The binder covers a mostly helical face of the carrier domain of Preu3, a non-reducing polyketide synthase from Preussia isomera. Hydrophobic side chains lie among acidic and polar ones on this surface. The binder is a nanobody of 122 residues, with three CDR loops on a supporting framework.

Target sequence: VDYLAQVKALLHKVSDVPIDTIQKDSTLDDLGIDSLMVMEVQTEVHSEFQLTIPNKDWATLETPGKLAEYLAKTL

Starting nanobody: QVQLQESGGGSVQAGGSLTLSCAASGYTSGISGVGWFRQAPGKENEGVAAIRFSNGRTTYADSVKGRFTISRDNAKDTVYLRMNSLKPEDTAIYYCASSYAKRRHAFLFEYWGQGTQVTVSS

A model of the two together, with the target as the first chain:
Amino acid sequence: VDYLAQVKALLHKVSDVPIDTIQKDSTLDDLGIDSLMVMEVQTEVHSEFQLTIPNKDWATLETPGKLAEYLAKTL
Amino acid sequence: QVQLQESGGGSVQAGGSLTLSCAASGYTSGISGVGWFRQAPGKENEGVAAIRFSNGRTTYADSVKGRFTISRDNAKDTVYLRMNSLKPEDTAIYYCASSYAKRRHAFLFEYWGQGTQVTVSS
Repeated sequence: VDYLAQVKALLHKVSDVPIDTIQKDSTLDDLGIDSLMVMEVQTEVHSEFQLTIPNKDWATLETPGKLAEYLAKTL
Repeated sequence: QVQLQESGGGSVQAGGSLTLSCAASGYTSGISGVGWFRQAPGKENEGVAAIRFSNGRTTYADSVKGRFTISRDNAKDTVYLRMNSLKPEDTAIYYCASSYAKRRHAFLFEYWGQGTQVTVSS
């Protein structure tokens, strides 16, 4: 399953960044997504997928594509 | 750089309440907000609640919604976590954490307190 569209929707929900500016390889820093918004993404991932991603893994998930790939591998 | 110190932990029986404090000191200008995290033995560190300083927006983990309230004392650079209806599964070391708003590479919070133990007995 390709989770990229769902990841873009979650990022839009927490940040109001326009969804069409969120690309697979955009860094979260370049999108203006800060650590508080990432925490909001964490709560949405838990709510939607019943998944708590370890902090060490979050450090590697710098782009929407990497988060989507992580979800595909883990779920 | 900012320094964070938690206080207010302790032991309570299930159904009880505690309020944790996170005092920020040092270079506090420009921090984006405060998040509370917890780590129970053998479990991953998980986010509990956060407050954004620019607009007061709050976020809560589903497991604590309706029971925990995060708030800020505007005068004292102190953030509180009021925890009601505590359950044994809330037992953990609780940490507060923060980052500066202009930190471009901080996908996670950079600055962490030392932690305060909360123990909820049945």

Residues are numbered sequentially along each chain, without an antibody numbering scheme. Every structure and every effect on binding described here is a computed estimate, and none has been measured. Each step mutates the parent, meaning the best design so far, and is compared with it.

## Step 1

Problem: The starting nanobody receives G to A at position 33 (CDR1), I to M at position 51 (CDR2) and R to N at position 104 (CDR3). How does it fare?

Solution: The calculation strongly favors the trio, which becomes the parent. Binder positions 33 and 51 only graze the target before and after, and N104 gives up the arginine's salt bridge to target D30. Elsewhere, binder R57 and T59 gain packing on target L36, and T59 on M39, while binder D62 loses its hydrogen bond to target S47 and binder F109 leaves L36. Better seating of CDR2 may outweigh the losses, but no single mutation can be credited.

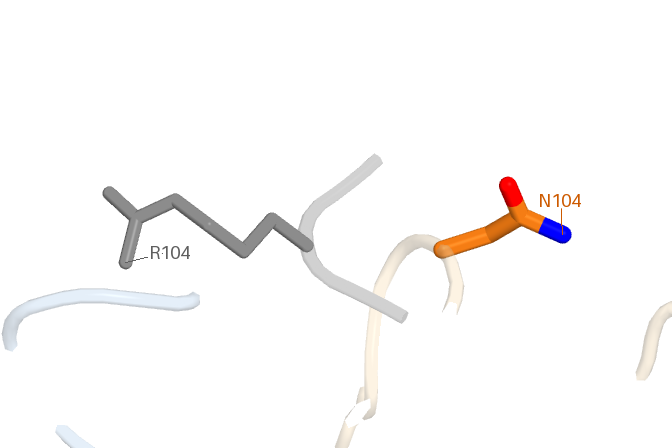
R to N at position 104, with the old binder laid onto the new pose and no target residue near enough to draw; close-ups show old side chains in gray, new ones in orange and target residues in blue. Only one of the repeated predictions is pictured each time, with dashes for its possible hydrogen bonds; the discussion ignores those that don't recur across predictions.

## Step 2

Problem: What follows from T to V at position 58, in CDR2?

Solution: This mutation is predicted to diminish binding, so the parent stays. The threonine only brushes target L36 and E40, and valine, similar in shape but without the hydroxyl, makes no steady contact. The pose shifts: new packing appears on target T52, N55 and A59, but binder H105 and A106 lose their hydrogen bonds to target D29, and A106 its bond to S35. The local contacts do not explain so distant an effect.

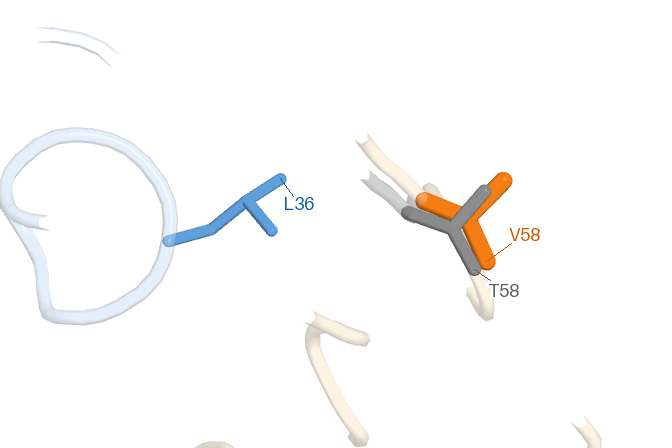
T to V at position 58, beside target L36.

## Step 3

Problem: CDR3 takes A to V at position 106, F to T at position 107 and F to I at position 109. What is the result?

Solution: The set is predicted to be very harmful and is dropped. In the parent, the backbone of binder A106 hydrogen-bonds to target D29 and S35. Binder F107 rests on target L28, D29, D34, V38 and E62, and binder F109 on target S35 and M39. The variant cannot be placed reliably on the target. Trading both rings for smaller, branched side chains probably removes important packing, though the individual effects are unknown.

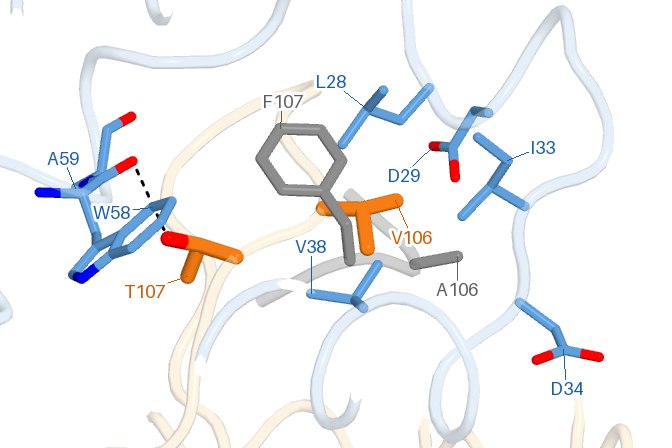
F to T at position 107 and A to V at position 106, with target L28, D29, I33, D34, V38, W58 and A59.

## Step 4

Problem: How does F to M at position 107, in CDR3, compare with the parent?

Solution: The calculation disfavors it, and phenylalanine stays. Of the target patch that the ring covers, methionine keeps only V38. Binder H105 and A106 also lose their hydrogen bonds to target D29, and A106 its bond to S35, although framework F37 and N45 now reach target N55. Hydrophobicity alone seems insufficient here: a broad, rigid ring may both fill the site and steady the loop.

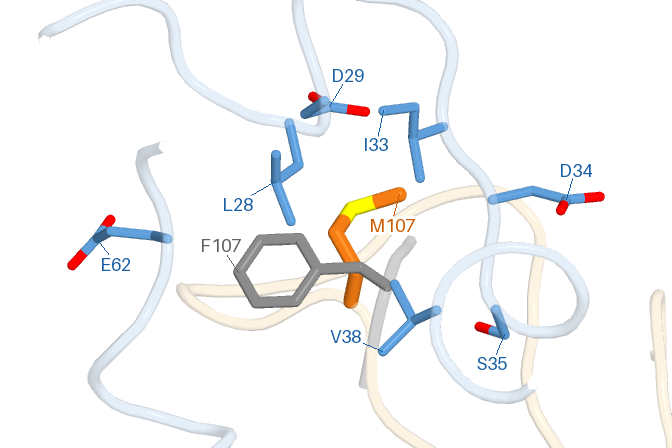
F to M at position 107, among target L28, D29, I33, D34, S35, V38 and E62.

## Step 5

Problem: A to V at position 50 and R to Y at position 52, both in CDR2, join L to K at position 108 in CDR3. What happens?

Solution: Predicted binding falls sharply, and the parent is kept. No dependable pose emerges. In the parent, binder A50 lies against target M39, binder R52 forms a salt bridge with target D34 and packs on L36, and binder L108 touches target W58 and A59. Tyrosine cannot supply the salt bridge, valine adds bulk, and lysine puts charge on a nonpolar contact. Any of these could contribute.

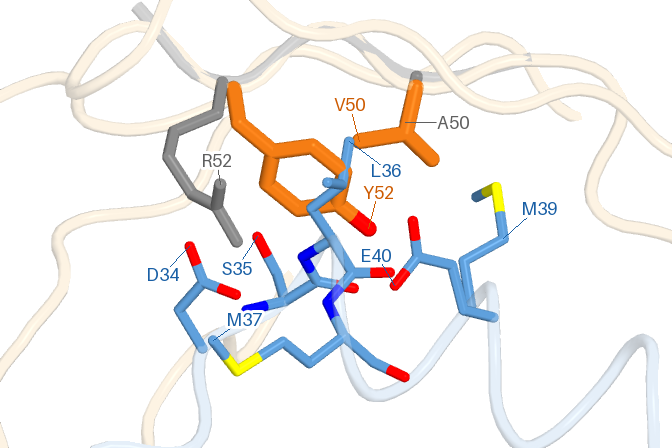
R to Y at position 52 and A to V at position 50, laid onto the parent's pose near target D34, S35, L36, M37, M39 and E40.

## Step 6

Problem: What comes of A to V at position 50 (CDR2), with A to V at position 106 and F to I at position 107 (CDR3)?

Solution: This combination is heavily disfavored by the calculation and is discarded. The variant has no trustworthy pose. It enlarges the binder alanine against target M39 and the one whose backbone holds target D29 and S35, while removing the ring over target L28 and V38. Crowding and lost packing are both plausible, but neither valine is tested alone.

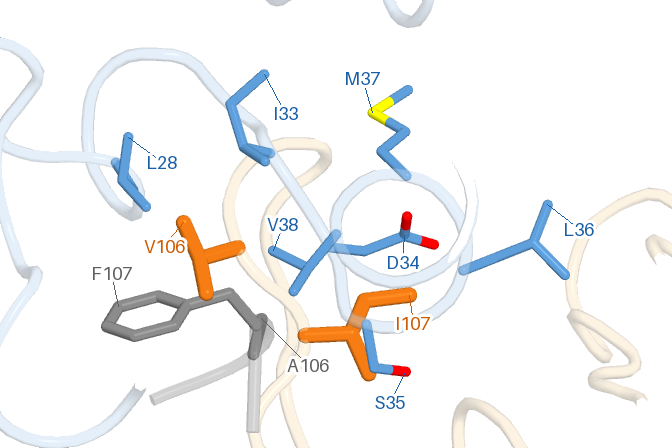
F to I at position 107 and A to V at position 106, laid onto the parent's pose near target L28, I33, D34, S35, L36, M37 and V38.

## Step 7

Problem: What does F to W at position 107, in CDR3, do?

Solution: Tryptophan is predicted to boost binding and is carried forward. It keeps the packing on target L28, D29, V38 and E62, gives up D34, and adds a hydrogen bond to the backbone of target W58. Binder H105 now holds target D29 through its backbone, and binder F109 loses target M39. The indole probably suits this site because it offers a broad face together with an NH donor that phenylalanine lacks.

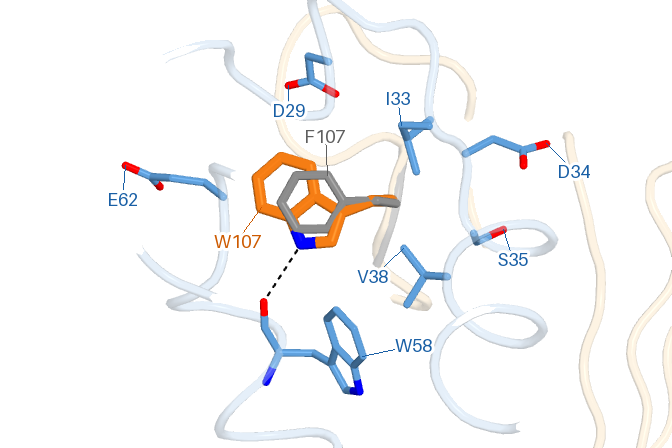
F to W at position 107, with target D29, I33, D34, S35, V38, W58 and E62.

## Step 8

Problem: M to I at position 51 (CDR2) comes with R to S at position 103 and A to S at position 106 (CDR3). How do they fare?

Solution: The calculation is indifferent to them, so the parent stands. Binder positions 51 and 103 still only skim target L36 and D29, respectively. Binder S106 keeps the backbone bonds and adds a side-chain hydrogen bond to target D29. Binder F109 regains target M39, but binder H105 loses its bond to D29, so gains and losses may cancel.

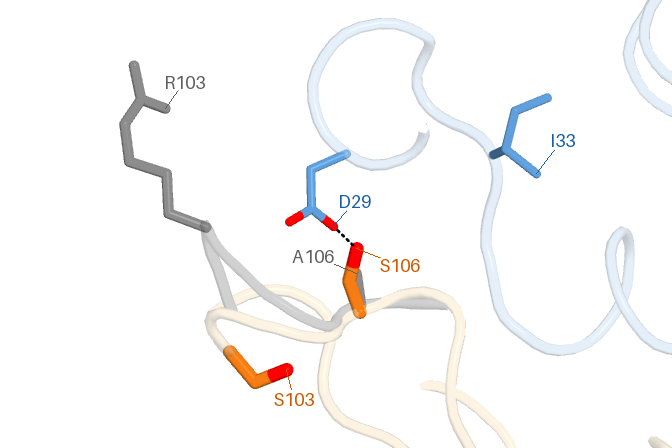
A to S at position 106 and R to S at position 103, near target D29 and I33.

## Step 9

Problem: What is the effect of A to S at position 106 by itself?

Solution: It is predicted to be harmless but no real help, and alanine is retained. The serine again hydrogen-bonds to target D29 while preserving the backbone bonds to D29 and S35, and binder F109 again reaches target M39. An extra hydrogen bond need not pay, perhaps because both partners must give up water to form it.

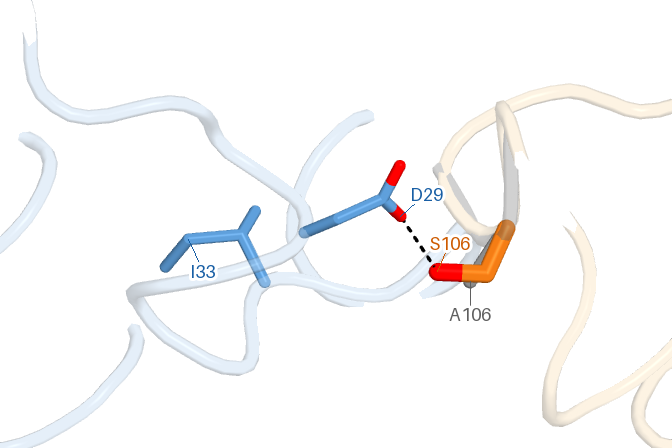
A to S at position 106, near target D29 and I33.

## Step 10

Problem: Consider T to H at position 59 (CDR2), with R to K at position 103 and H to R at position 105 (CDR3). What is the outcome?

Solution: Together they are predicted to be helpful, and all three enter the parent. Binder H59 keeps the threonine's packing on target L36, M39 and E40 and extends to T43, with which it hydrogen-bonds. Binder R105 keeps the backbone bond to target D29 and adds a bond to the backbone of target A59, while binder K103 remains peripheral. Binder F109 recovers target M39, whereas binder A106 loses target S35 and binder L108 loses target W58. Longer reach at 59 and 105 is a plausible cause, but their shares cannot be separated.

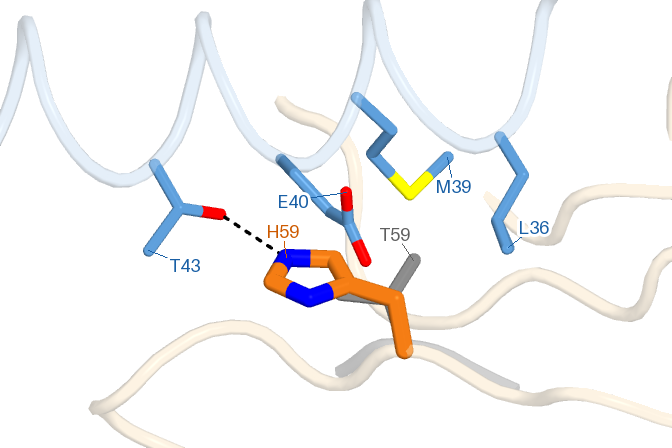
T to H at position 59, against target L36, M39, E40 and T43.

## Step 11

Problem: How does the design respond to R to E at position 105, in CDR3?

Solution: The charge reversal is predicted to be harmful, and arginine stays. Glutamate makes no lasting contact, losing the bonds to target D29 and A59. Its carboxylate cannot donate a hydrogen bond to a backbone carbonyl, and the acidic target residues D29 and E62 probably repel it.

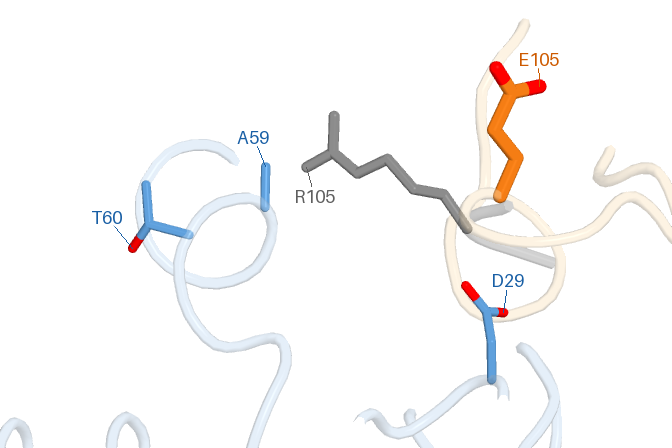
R to E at position 105, near target D29, A59 and T60.

## Step 12

Problem: What happens with M to I at position 51, in CDR2, on its own?

Solution: Predicted binding is essentially unchanged, and methionine remains. Either side chain makes only glancing contact with target L36. Since this undoes one mutation from step 1, it suggests that the earlier gain owes little to methionine, although the parent has changed since then.

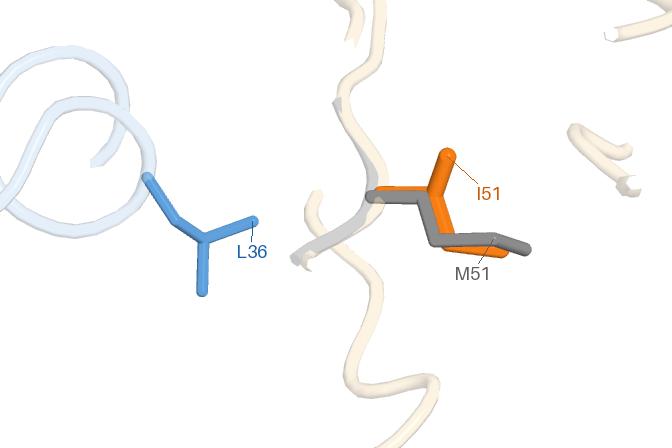
M to I at position 51, beside target L36.

## Step 13

Problem: A to V at position 33 (CDR1) accompanies R to I at position 105 and L to K at position 108 (CDR3). How does the variant compare?

Solution: It is disfavored by the calculation and set aside. Binder V33 gains packing on target L36, and binder R57 bonds to the backbone of target V14. However, binder I105 keeps only its backbone bond to target D29, losing the bond to A59, and binder K108 merely grazes target S35 and A59, where leucine packs on A59. The weaker hold around target A59 may outweigh the gains.

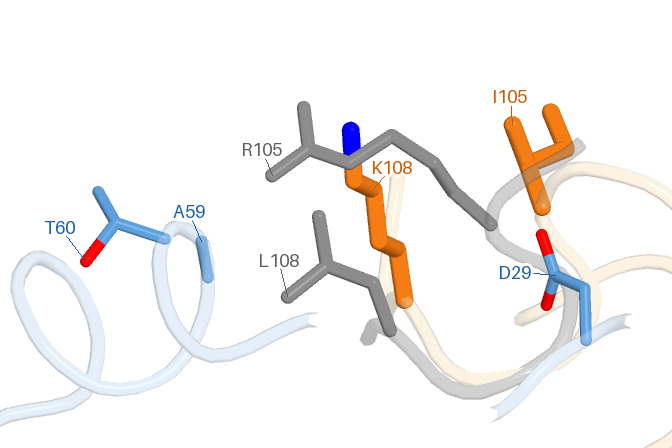
R to I at position 105 and L to K at position 108, with target D29, A59 and T60.

## Step 14

Problem: CDR3 receives K to G at position 103, R to K at position 105 and W to Y at position 107. What results?

Solution: The calculation rates the variant about level with the parent, which is kept. Glycine loses only a faint contact with target D29. Binder K105 drops the bond to target D29 but keeps the one to A59 and forms a salt bridge with E62. Binder Y107 covers much of the tryptophan's patch and hydrogen-bonds to the backbone of target A59. Binder A106 and L108 regain target S35 and W58, respectively. Preserving a positive charge and a hydrogen-bonding ring seems to be enough.

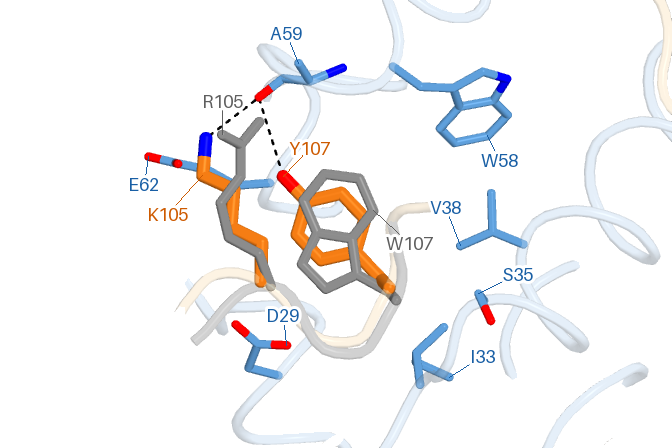
W to Y at position 107 and R to K at position 105, with target D29, I33, S35, V38, W58, A59 and E62.

## Step 15

Problem: What follows from G to D at position 35, in CDR1?

Solution: A large loss of binding is predicted, so glycine stays. Binder G35 only just reaches target M39, yet with aspartate no credible pose is found. The light contact may reflect a lack of room, where a new side chain would bring bulk and charge up against the nonpolar methionine.

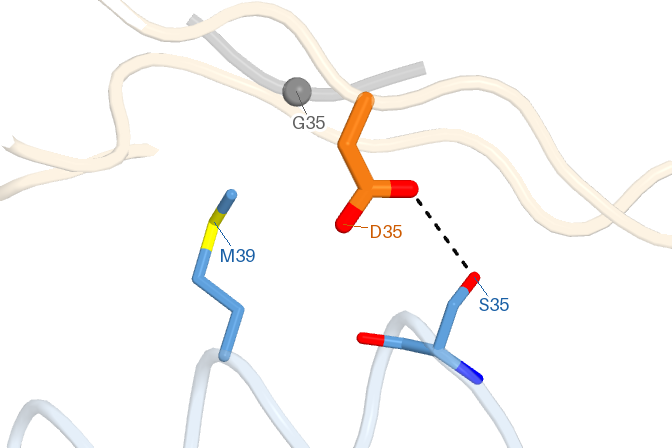
G to D at position 35 of the binder, near target S35 and M39.

## Step 16

Problem: How does A to Q at position 50, in CDR2, fare?

Solution: Glutamine is predicted to be very harmful and is not adopted. The alanine's methyl group packs on target M39, and the variant yields no reliable complex. A tight space probably excludes larger side chains, which would also fit the results for valine-containing variants in steps 5 and 6.

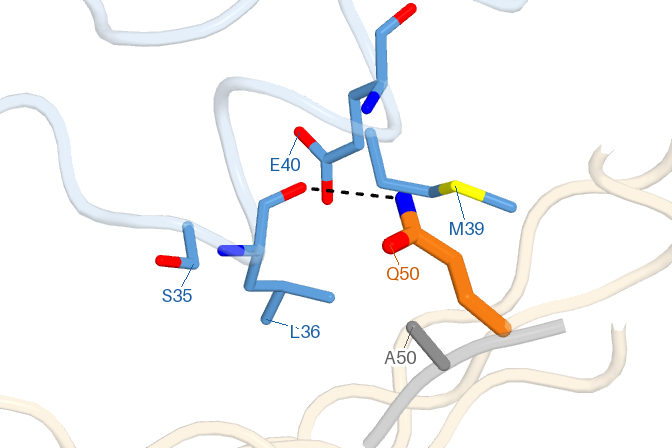
A to Q at position 50, near target S35, L36, M39 and E40.

## Step 17

Problem: R to Y at position 57 (CDR2) is combined with S to A at position 99 and F to H at position 109 (CDR3). What is the effect?

Solution: The calculation strongly disfavors the set, leaving the parent in place. The variant's pose is too uncertain to interpret. In the parent, binder R57 packs on target L36, binder S99 hydrogen-bonds to target S35, and binder F109 covers target S35 and M39. Losing the hydroxyl and making the ring more polar could both hurt, though the tyrosine may also contribute.

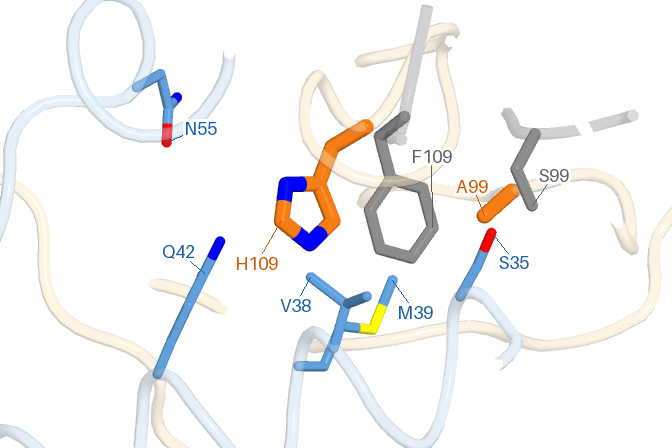
F to H at position 109 and S to A at position 99, with target S35, V38, M39, Q42 and N55.

## Step 18

Problem: What comes of G to P at position 35 (CDR1), R to P at position 52 (CDR2) and R to T at position 105 (CDR3)?

Solution: These mutations are predicted to diminish binding greatly and are dropped. No convincing pose remains. They remove the binder arginines that engage target D34 and A59 and add bulk beside target M39. Proline also restricts the backbone and lacks an amide hydrogen, so the nanobody's own structure may suffer. The causes cannot be told apart.

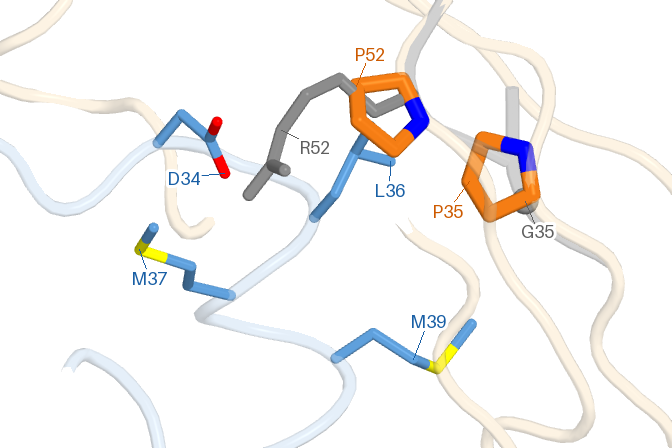
R to P at position 52 and G to P at position 35, near target D34, L36, M37 and M39.

## What the target wants

The best design is the parent formed in step 10. It carries A33, M51, H59, K103, N104, R105 and W107 from steps 1, 7 and 10. The calculation strongly favors it over the start and models its interface with confidence.

Final nanobody: QVQLQESGGGSVQAGGSLTLSCAASGYTSGISAVGWFRQAPGKENEGVAAMRFSNGRTHYADSVKGRFTISRDNAKDTVYLRMNSLKPEDTAIYYCASSYAKKNRAWLFEYWGQGTQVTVSS

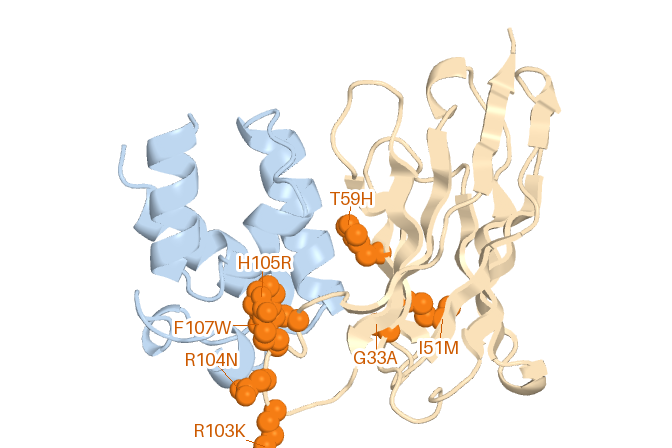
The whole final complex, with the target in pale blue, the binder in pale orange and side chains that differ from the start as orange spheres.

The predictions favor a broad aromatic side chain at binder position 107, over target L28, V38, W58 and E62. Tryptophan improves on phenylalanine, tyrosine holds level in combination, and methionine falls short. Next to it, they favor arginine or lysine at 105 and a small alanine or serine at 106, whose backbone holds target D29.

Around target L36 and M39, the predictions favor small residues at binder positions 35 and 50. The best design also uses binder H59 to reach target T43, R52 to pair with target D34, S99 and F109 to engage target S35, and R57 and L108 to pack on target L36 and A59, respectively. These positions change only in groups, so their individual worth is less certain. Binder framework residues F37, E44, N45 and W112 complete the contact along target M39, T52, P54 and N55. Binder positions 51 and 103 appear tolerant.

The computed results argue against negative charge at binder position 105, bulky or charged side chains at 35 and 50, loss of the ring at 107, and valine in place of T58.